Engineer: The target is a bacterial nucleic acid-binding protein.

Target sequence: MRIEHVVVNASPLICLFASGLSDLLPALFTEIIVPDSVCKEITDKGKIDAASRTLFSNKRIKQINNVIIHPTVASWDLGRGESAVLSYALQNPKFWAVVDDREARRCAISLGCYYTGTVGIILLAKRRGVISSVRESLEKLQNAGLWLSDSFIENVCRKANEG

Starting binder sequence: SEEKEIEALALAGMLALADANGLPTGEKNSDEKVKEAERLIKDFARVLKEKGGKMAEKVLEEIKEKLKDNFEQMVVYDMLEKAVKQ

The predicted pose of the binder on its target:
Amino acid sequence: MRIEHVVVNASPLICLFASGLSDLLPALFTEIIVPDSVCKEITDKGKIDAASRTLFSNKRIKQINNVIIHPTVASWDLGRGESAVLSYALQNPKFWAVVDDREARRCAISLGCYYTGTVGIILLAKRRGVISSVRESLEKLQNAGLWLSDSFIENVCRKANEG
Amino acid sequence: SEEKEIEALALAGMLALADANGLPTGEKNSDEKVKEAERLIKDFARVLKEKGGKMAEKVLEEIKEKLKDNFEQMVVYDMLEKAVKQ
């Protein structure tokens, strides 16, 4: 199975940009959607930082307006970006939601939405030969401030046939 | 149903285990996160022991099939499975 379409929340975008791994998105996916509420979160937090500039200049990342929030997603009382991401994925089932918050993931599971996160993107990149080392990519995430347990890192590397 | 209970406990355990290990937020674990993961793993292990056999195997295989393309979640599933065997 090939994941080709993603709708991405702010936190995974910020993580990928901060770690220098944002080029994985266009390398992996044919369609990358970012709702305008997510774009606003990124610009509000960084005002005009590297992530904001890169997001707006990347032709492969499509910003969309006016995502209709599905009533069931609204009942979860998530953030505005997460609500838009999950509503889009629910209404467009070929799309995978890229989300990081535990409640957003619980919502995705409850509604039957496909979802993944930043580490999932790294694993997919290794599986498709876009990167040669999962461990190197995980180190970039850690250097950008993302904590992962030693146990989890070893299990991820094992699953990727690196250890 | 019993199948739904097993599925719900497995998914809850996976979410708590992922959280305790930094997924996807990258936040360092806390005692609360670790204790919740341990509690849910114990609950899942208890239900598997009580409801074991072919029904439990069927539910777990269905979960694996749903997750097979989500490599991140398959790592977490493998960690859960290992933890309940202890």
């Amino acid at each position: 199975m090939r994941i080709e379409h993603v709708v991405v929340n702010a936190s995974p975008l910020i993580c990928l940009f901060a770690s220098g791994l944002s080029d994985l998105l266009p390398a992996l996916f044919t369609e990358i959607i970012v709702p305008d509420s997510v774009c606003k979160e990124i610009t509000d937090k960084g005002k005009i930082d590297a992530a904001s500039r890169t997001l707006f200049s990347n032709k492969r990342i499509k910003q969309i307006n006016n995502v209709i929030i599905h009533p069931t997603v609204a009942s979860w009382d998530l953030g505005r970006g997460e609500s838009a991401v999950l509503s889009y994925a629910l209404q467009n089932p070929k799309f995978w939601a890229v989300v990081d918050d535990r409640e957003a993931r619980r919502c995705a599971i409850s509604l039957g939405c496909y979802y993944t996160g930043t580490v999932g993107i790294i694993l997919l990149a290794k599986r498709r030969g876009v990167i040669s080392s999962v461990r190197e990519s995980l180190e970039k995430l850690q250097n950008a401030g993302l904590w992962l347990s030693d146990s989890f890192i070893e299990n991820v590397c094992r699953k990727a046939n690196e250890g | 149903s019993e199948e739904k209970e097993i599925e719900a406990l497995a998914l809850a355990g996976m979410l708590a285990l992922a959280d305790a290990n930094g997924l996807p937020t990258g936040e360092k674990n806390s005692d609360e996160k670790v204790k919740e993961a341990e509690r849910l793993i114990k609950d899942f292990a208890r239900v598997l022991k009580e409801k074991g056999g072919k029904m439990a195997e069927k539910v777990l295989e269905e979960i694996k099939e749903k997750l097979k393309d989500n490599f991140e979640q398959m790592v977490v599933y493998d960690m859960l499975e290992k933890a309940v065997k202890q």

Analyst: All the structures here, and all verdicts on whether binding rises, falls or holds, are computed rather than measured.

Engineer: Does changing the binder with Lys28Arg and Asn70His enhance binding?

Analyst: No, predicted binding drops. In the starting binder's loops, Lys28 rests against the target's Trp147 and Asn70 hydrogen-bonds to the backbone of its Tyr115. The new design cannot be placed reliably, and either change could be responsible.

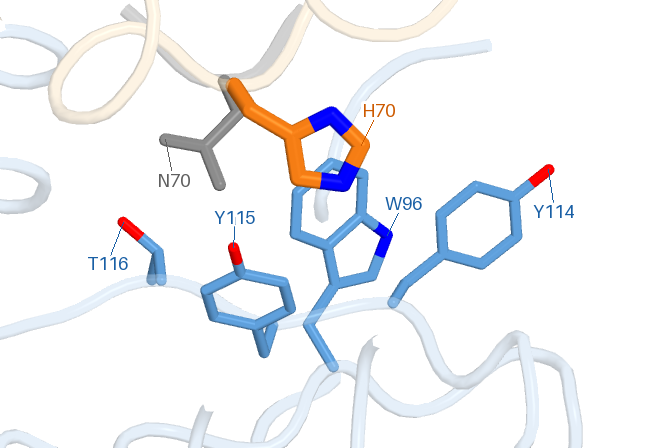
Asn70His near the target's Trp96, Tyr114, Tyr115 and Thr116, with the old side chain gray, the new one orange and target residues blue. The close-ups each come from a single predicted structure, whose polar contacts are dashed; a bond that most other predictions lack is treated as absent in the text.

Engineer: Should I expect Gly26Ser to boost binding?

Analyst: Yes, a boost is predicted, making this the best design so far. The loop glycine has a backbone hydrogen bond with the target's Trp147, while serine makes no lasting contact. The binder's Pro24 gains the target's Leu146, and its Leu23 leaves the target's Phe152. Serine may favor a different loop shape, but the contacts don't explain the gain.

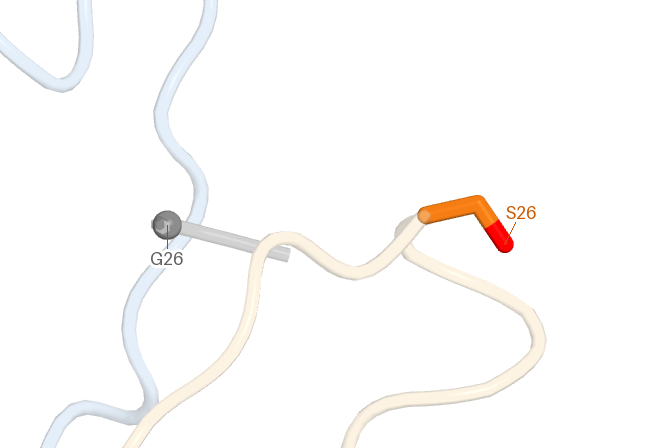
Gly26Ser, with the old binder laid onto the new pose and no target residue near enough to draw.

Engineer: If we added Leu15Ile, would it beat the best design so far?

Analyst: Probably not; it is predicted to fall short. In the first helix, isoleucine keeps leucine's packing against the target's Arg106 and Ile109 and adds Arg102. However, the binder's Leu11 loses Ile109 and its Asp19 loses a salt bridge to Arg106. That may outweigh new hydrogen bonds from the binder's Asn21 to the target's Ser149.

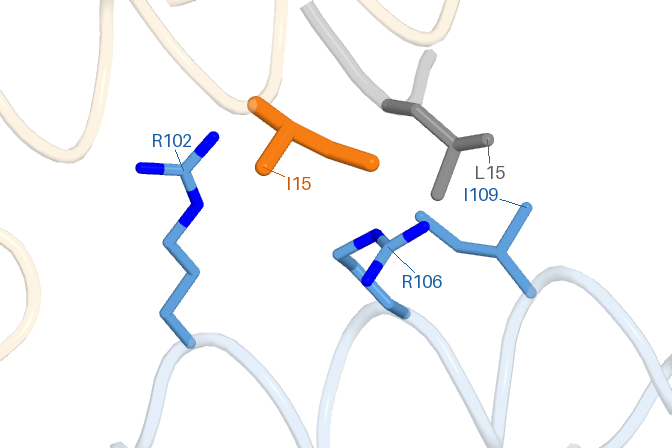
Leu15Ile by the target's Arg102, Arg106 and Ile109, with the old binder laid onto the new pose.

Engineer: Does Phe71Lys make the binder stickier?

Analyst: No, it is modelled as far less sticky. Phe71, in the fourth helix, lies against the target's Leu123, Leu124 and Arg127. With lysine, no dependable pose emerges. Plausibly, a positive charge is unwelcome beside those leucines and the positive arginine.

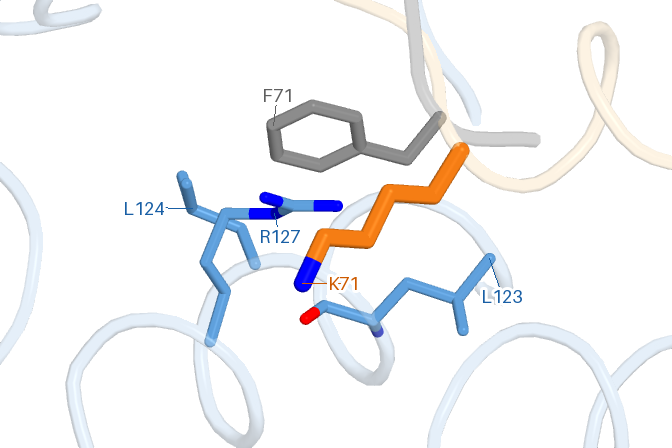
Phe71Lys laid onto the earlier pose, by the target's Leu123, Leu124 and Arg127.

Engineer: Does Asp69Val outperform the best design so far?

Analyst: No, it underperforms badly in the prediction. The loop aspartate touches the target's Met1 and Trp96, and valine keeps only Trp96. The binder's Leu11 and Asn21 also lose packing on the target's Ile109 and Phe152. A branched, nonpolar residue may distort this loop, though the contacts hardly account for so large a drop.

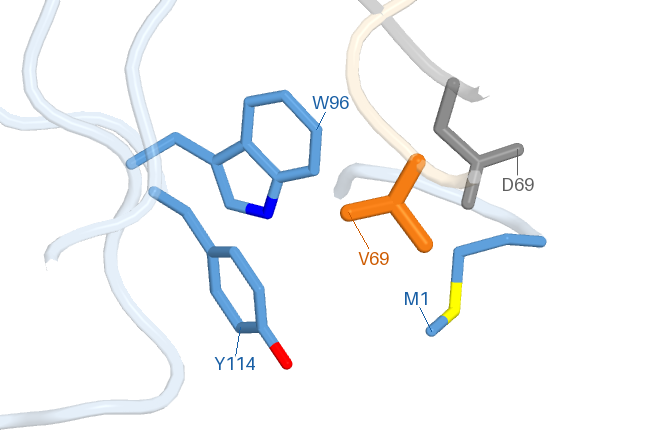
Asp69Val near the target's Met1, Trp96 and Tyr114.

Engineer: Does Met74Trp enhance binding?

Analyst: No, it reduces predicted binding. The fourth-helix methionine only grazes the target's Lys159, and the larger tryptophan packs against it. Other contacts form too, but the binder's Leu11 comes off the target's Ile109, and its Asp19 loses the bridge to Arg106. The added bulk apparently doesn't repay those losses.

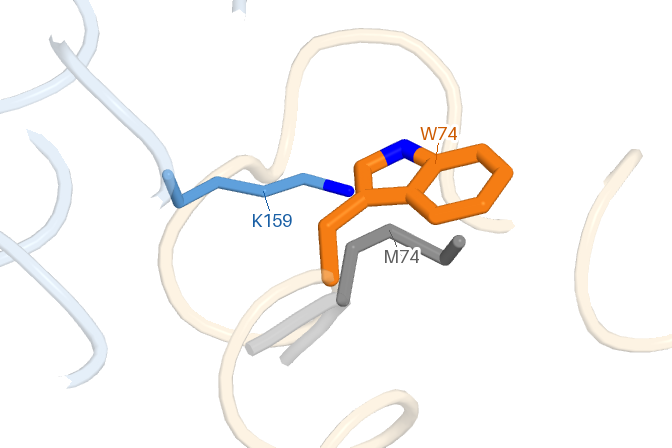
Met74Trp beside the target's Lys159.

Engineer: Should I expect a boost from Phe71Asp?

Analyst: No, expect about the same binding, so Phe71 stays. Aspartate keeps the target's Leu123, gives up Leu124, and replaces packing on Arg127 with a salt bridge. Charge pairing seems to compensate for the missing ring, which fits the idea that lysine's trouble is the sign of its charge.

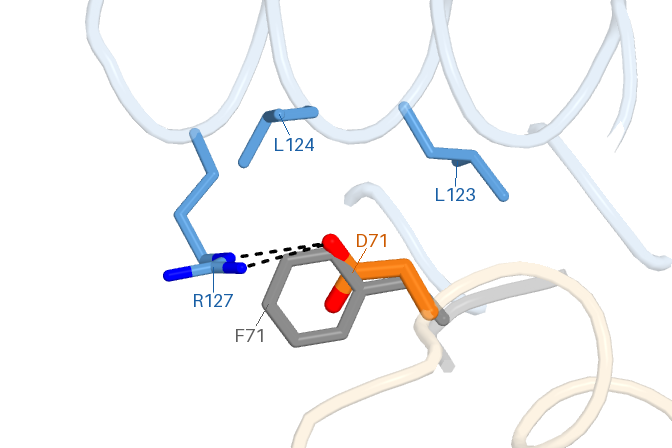
Phe71Asp with the target's Leu123, Leu124 and Arg127.

Engineer: Would a design with Phe71Lys and Val75Ala beat the best so far?

Analyst: Probably not; it is computed to fall far short. Phe71 covers the target's leucine patch, and Val75, a helical turn along, nestles among its Phe152, Asn155, Val156 and Lys159. The new design has no trustworthy pose. Alanine would fill less of that space, but Phe71Lys alone already causes such a drop, so alanine's effect is unknown.

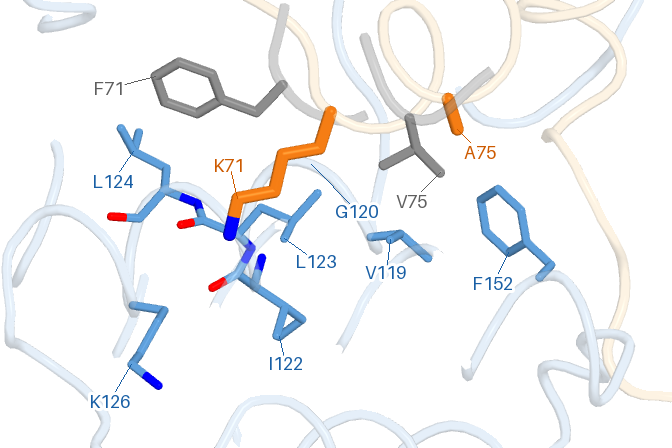
Val75Ala and Phe71Lys laid onto the earlier pose, near the target's Val119, Leu123, Leu124 and Phe152.

Engineer: Does Gly22Asn make it stickier?

Analyst: Yes, stickier by prediction, and it joins Ser26 in the best design so far. This first-helix glycine just brushes the target's Leu148 and Phe152. Asparagine hydrogen-bonds to the backbone of the target's Asp100 and packs against Arg102, probably giving a polar anchor that glycine cannot. The binder's Thr25 also gains the target's Phe152, and its Lys68 gains Trp96 and Tyr114.

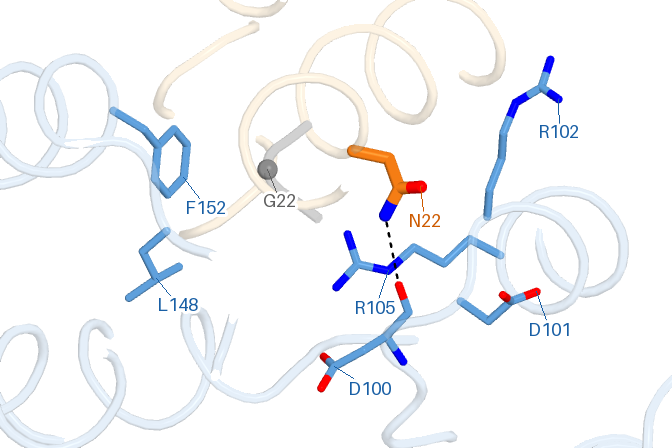
Gly22Asn among the target's Asp100, Arg102, Leu148 and Phe152.

Engineer: Do Asp31Trp and Glu72Asp together outperform that design?

Analyst: No, they are predicted to underperform heavily. Asp31, in the second helix, scarcely reaches the target's Ser151. Glu72, in the fourth, forms a salt bridge with the target's Arg105, packs on Val119 and hydrogen-bonds to the Gly120 backbone. No convincing pose remains, and this pair alone can't show which change matters.

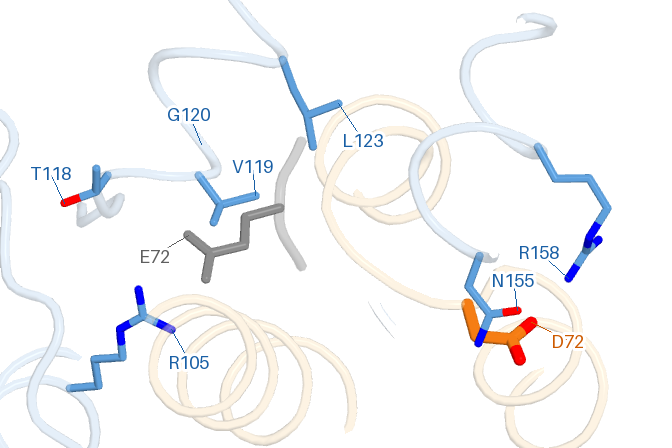
Glu72Asp laid onto the earlier pose, near the target's Arg105, Val119 and Gly120.

Engineer: Does Glu72Asp by itself enhance binding?

Analyst: No, it sharply reduces computed binding. Aspartate retains the target's Arg105 and Val119 but only packs against Gly120, without the hydrogen bond. The pose shifts, and the binder loses its Asp19 bridge to the target's Arg102 and its Asn21 and Thr25 contacts with Phe152. Being a carbon shorter, aspartate probably can't reach both the arginine and the backbone.

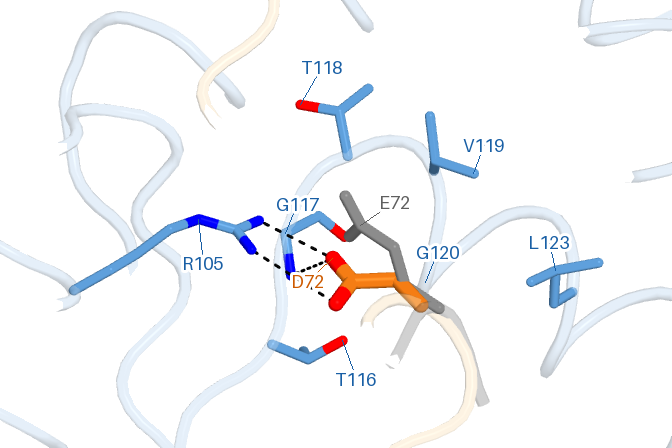
Glu72Asp with the target's Arg105, Val119 and Gly120.

Engineer: Should I expect Asp19Leu with Met79Lys to boost binding?

Analyst: No, expect a steep decline. Asp19, in the first helix, pairs with the target's Arg102 and Arg106, while Met79, in the fourth, only skims its Asn155. The design gets no reliable placement. Removing the salt bridges is a plausible cause, but the lysine could contribute too.

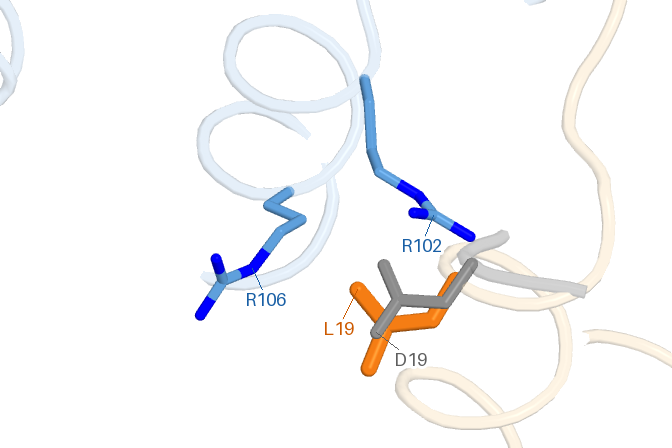
Asp19Leu beside the target's Arg102 and Arg106.

Engineer: If Leu15Ile and Pro24Tyr were built in together, would they beat the best design so far?

Analyst: Most likely, yes, by the prediction, and both are carried forward. Isoleucine keeps leucine's contacts with the target's Arg106 and Ile109. Further along the first helix, tyrosine keeps proline's packing on the target's Phe152 and adds a backbone hydrogen bond with Ser149. Unlike proline, it has a backbone NH to offer, which may help. Leu15Ile alone does worse on an earlier design, but nothing isolates Pro24Tyr, so the credit belongs to the pair.

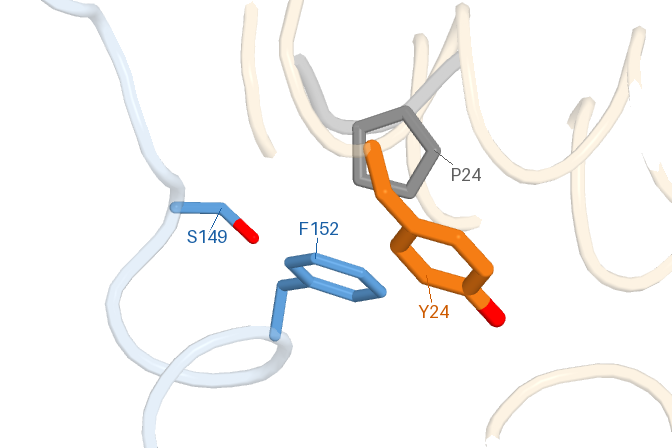
Pro24Tyr with the target's Ser149 and Phe152.

Engineer: Do Ile15Lys and Asp19Val make it stickier?

Analyst: No, much less sticky in the model. Lysine keeps the target's Ile109 and hydrogen-bonds to Ser110, but loses Arg106. Valine merely leans on the target's Arg102, where aspartate bridges both Arg102 and Arg106. Removing a negative charge while adding a positive one probably suits these arginines poorly, though the effects can't be separated.

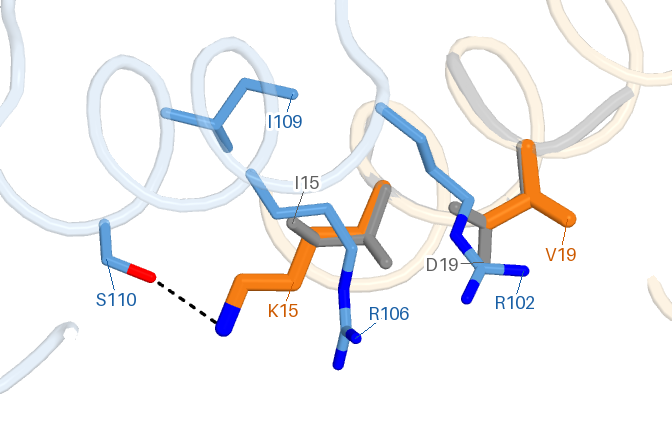
Ile15Lys and Asp19Val by the target's Arg102, Arg106, Ile109 and Ser110.

Engineer: Does Glu72Asp outperform the best design so far, now that it carries Ile15 and Tyr24?

Analyst: No, it is again predicted to underperform by a wide margin. The bridge to the target's Arg105 survives, and the position no longer sits close to the like-charged Asp100, but the hydrogen bond to Gly120 disappears again. The binder's Lys68 also leaves the target's Trp96 and Tyr114. The repeat suggests that glutamate's reach matters.

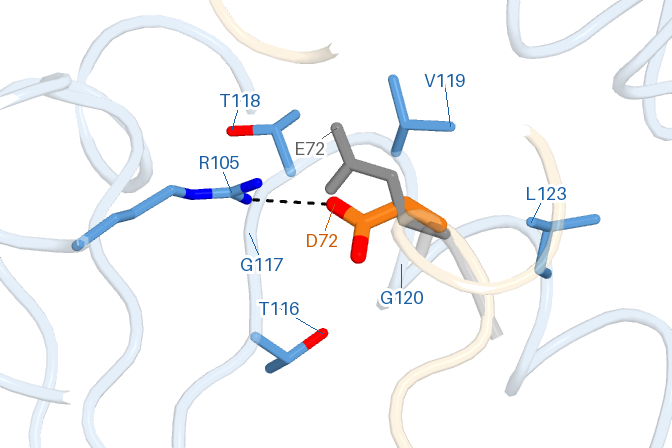
Glu72Asp near the target's Arg105, Gly117, Val119 and Gly120.

Engineer: Does Met79Val enhance binding?

Analyst: No, predicted binding is essentially unaltered, and Met79 stays. Methionine packs against the target's Asn155, which the shorter valine hardly reaches. That contact seems to contribute little.

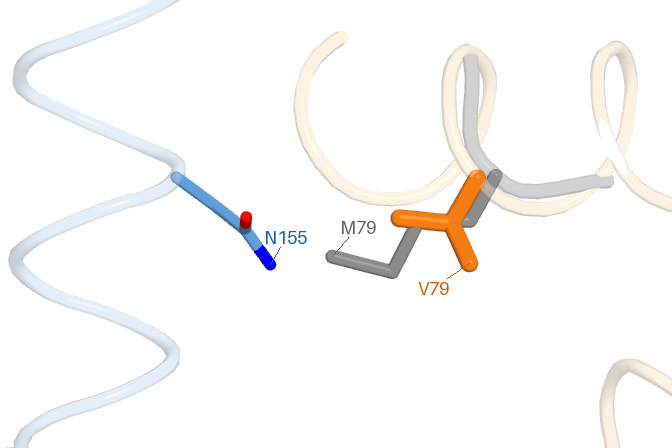
Met79Val beside the target's Asn155.

Engineer: Should I expect Lys68Glu to give a boost?

Analyst: No, expect little change, so Lys68 stays. Both side chains lie against the target's Trp96 and Tyr114, and glutamate adds hydrogen bonds to Tyr114 and the Met1 backbone. This loop position seems to tolerate either charge, and the extra bonds bring no evident benefit.

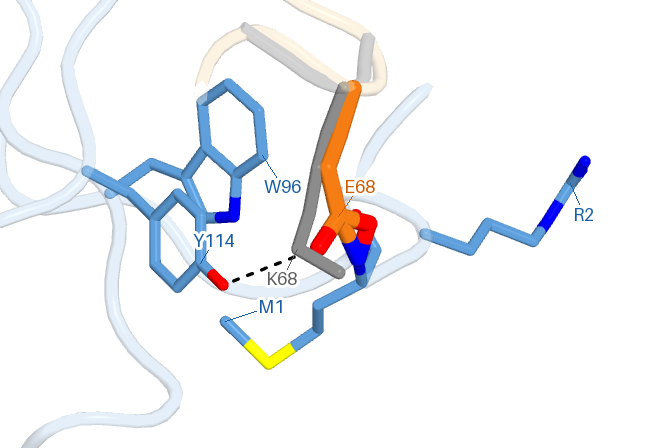
Lys68Glu among the target's Met1, Arg2, Trp96 and Tyr114.

Engineer: Would Glu72Lys beat the best design so far?

Analyst: Probably not; the prediction puts it far behind. Glutamate holds the target's Arg105, Val119 and Gly120, whereas lysine yields no credible pose. It would presumably repel Arg105, and it cannot accept a hydrogen bond from the backbone.

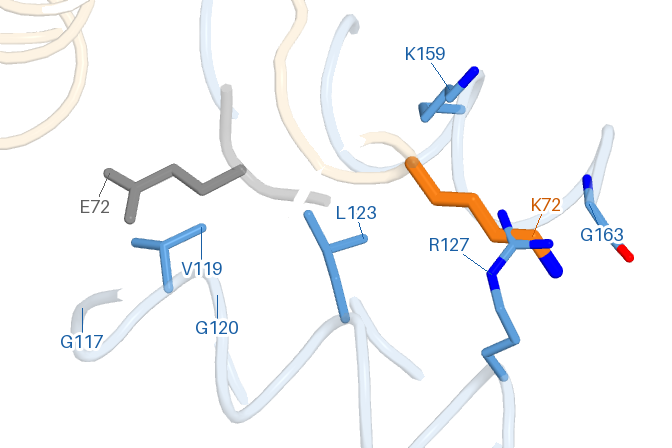
Glu72Lys laid onto the earlier pose, near the target's Gly117, Val119, Gly120 and Leu123.

Engineer: Which design is best overall?

Analyst: The one carrying Leu15Ile, Gly22Asn, Pro24Tyr and Gly26Ser. It is predicted to bind far better than the start, with a confidently modelled interface.

Final binder sequence: SEEKEIEALALAGMIALADANNLYTSEKNSDEKVKEAERLIKDFARVLKEKGGKMAEKVLEEIKEKLKDNFEQMVVYDMLEKAVKQ

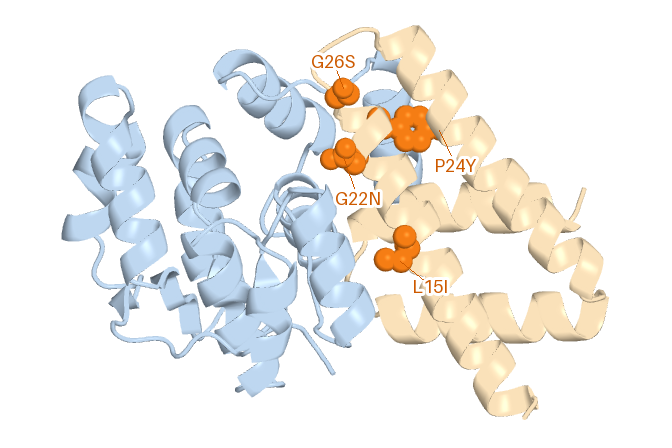
The final complex, with the target pale blue, the binder pale orange and side chains that differ from the start as orange spheres.

Engineer: What does this target want from a binder?

Analyst: The predictions favor acidic side chains facing its arginines, with nonpolar packing alongside. Binder position 72 wants glutamate, long enough to reach both the target's Arg105 and its Gly120 backbone. The binder's Asp19 pairs with the target's Arg102 and Arg106, though it is only ever replaced alongside another change. Position 71 accepts phenylalanine on the target's leucines or aspartate paired with Arg127, and the binder's Val75 sits against the target's Phe152 and Val156.

In and just after the binder's first helix, they favor a polar Asn22, Ser26, and Ile15 together with Tyr24, which pack on the target's Ile109 and Phe152 respectively. Binder positions 68 and 79 look tolerant. They disfavor lysine at 71 or 72, aspartate at 72, valine at 69, tryptophan at 74, and the tested pairs that remove Asp19's charge.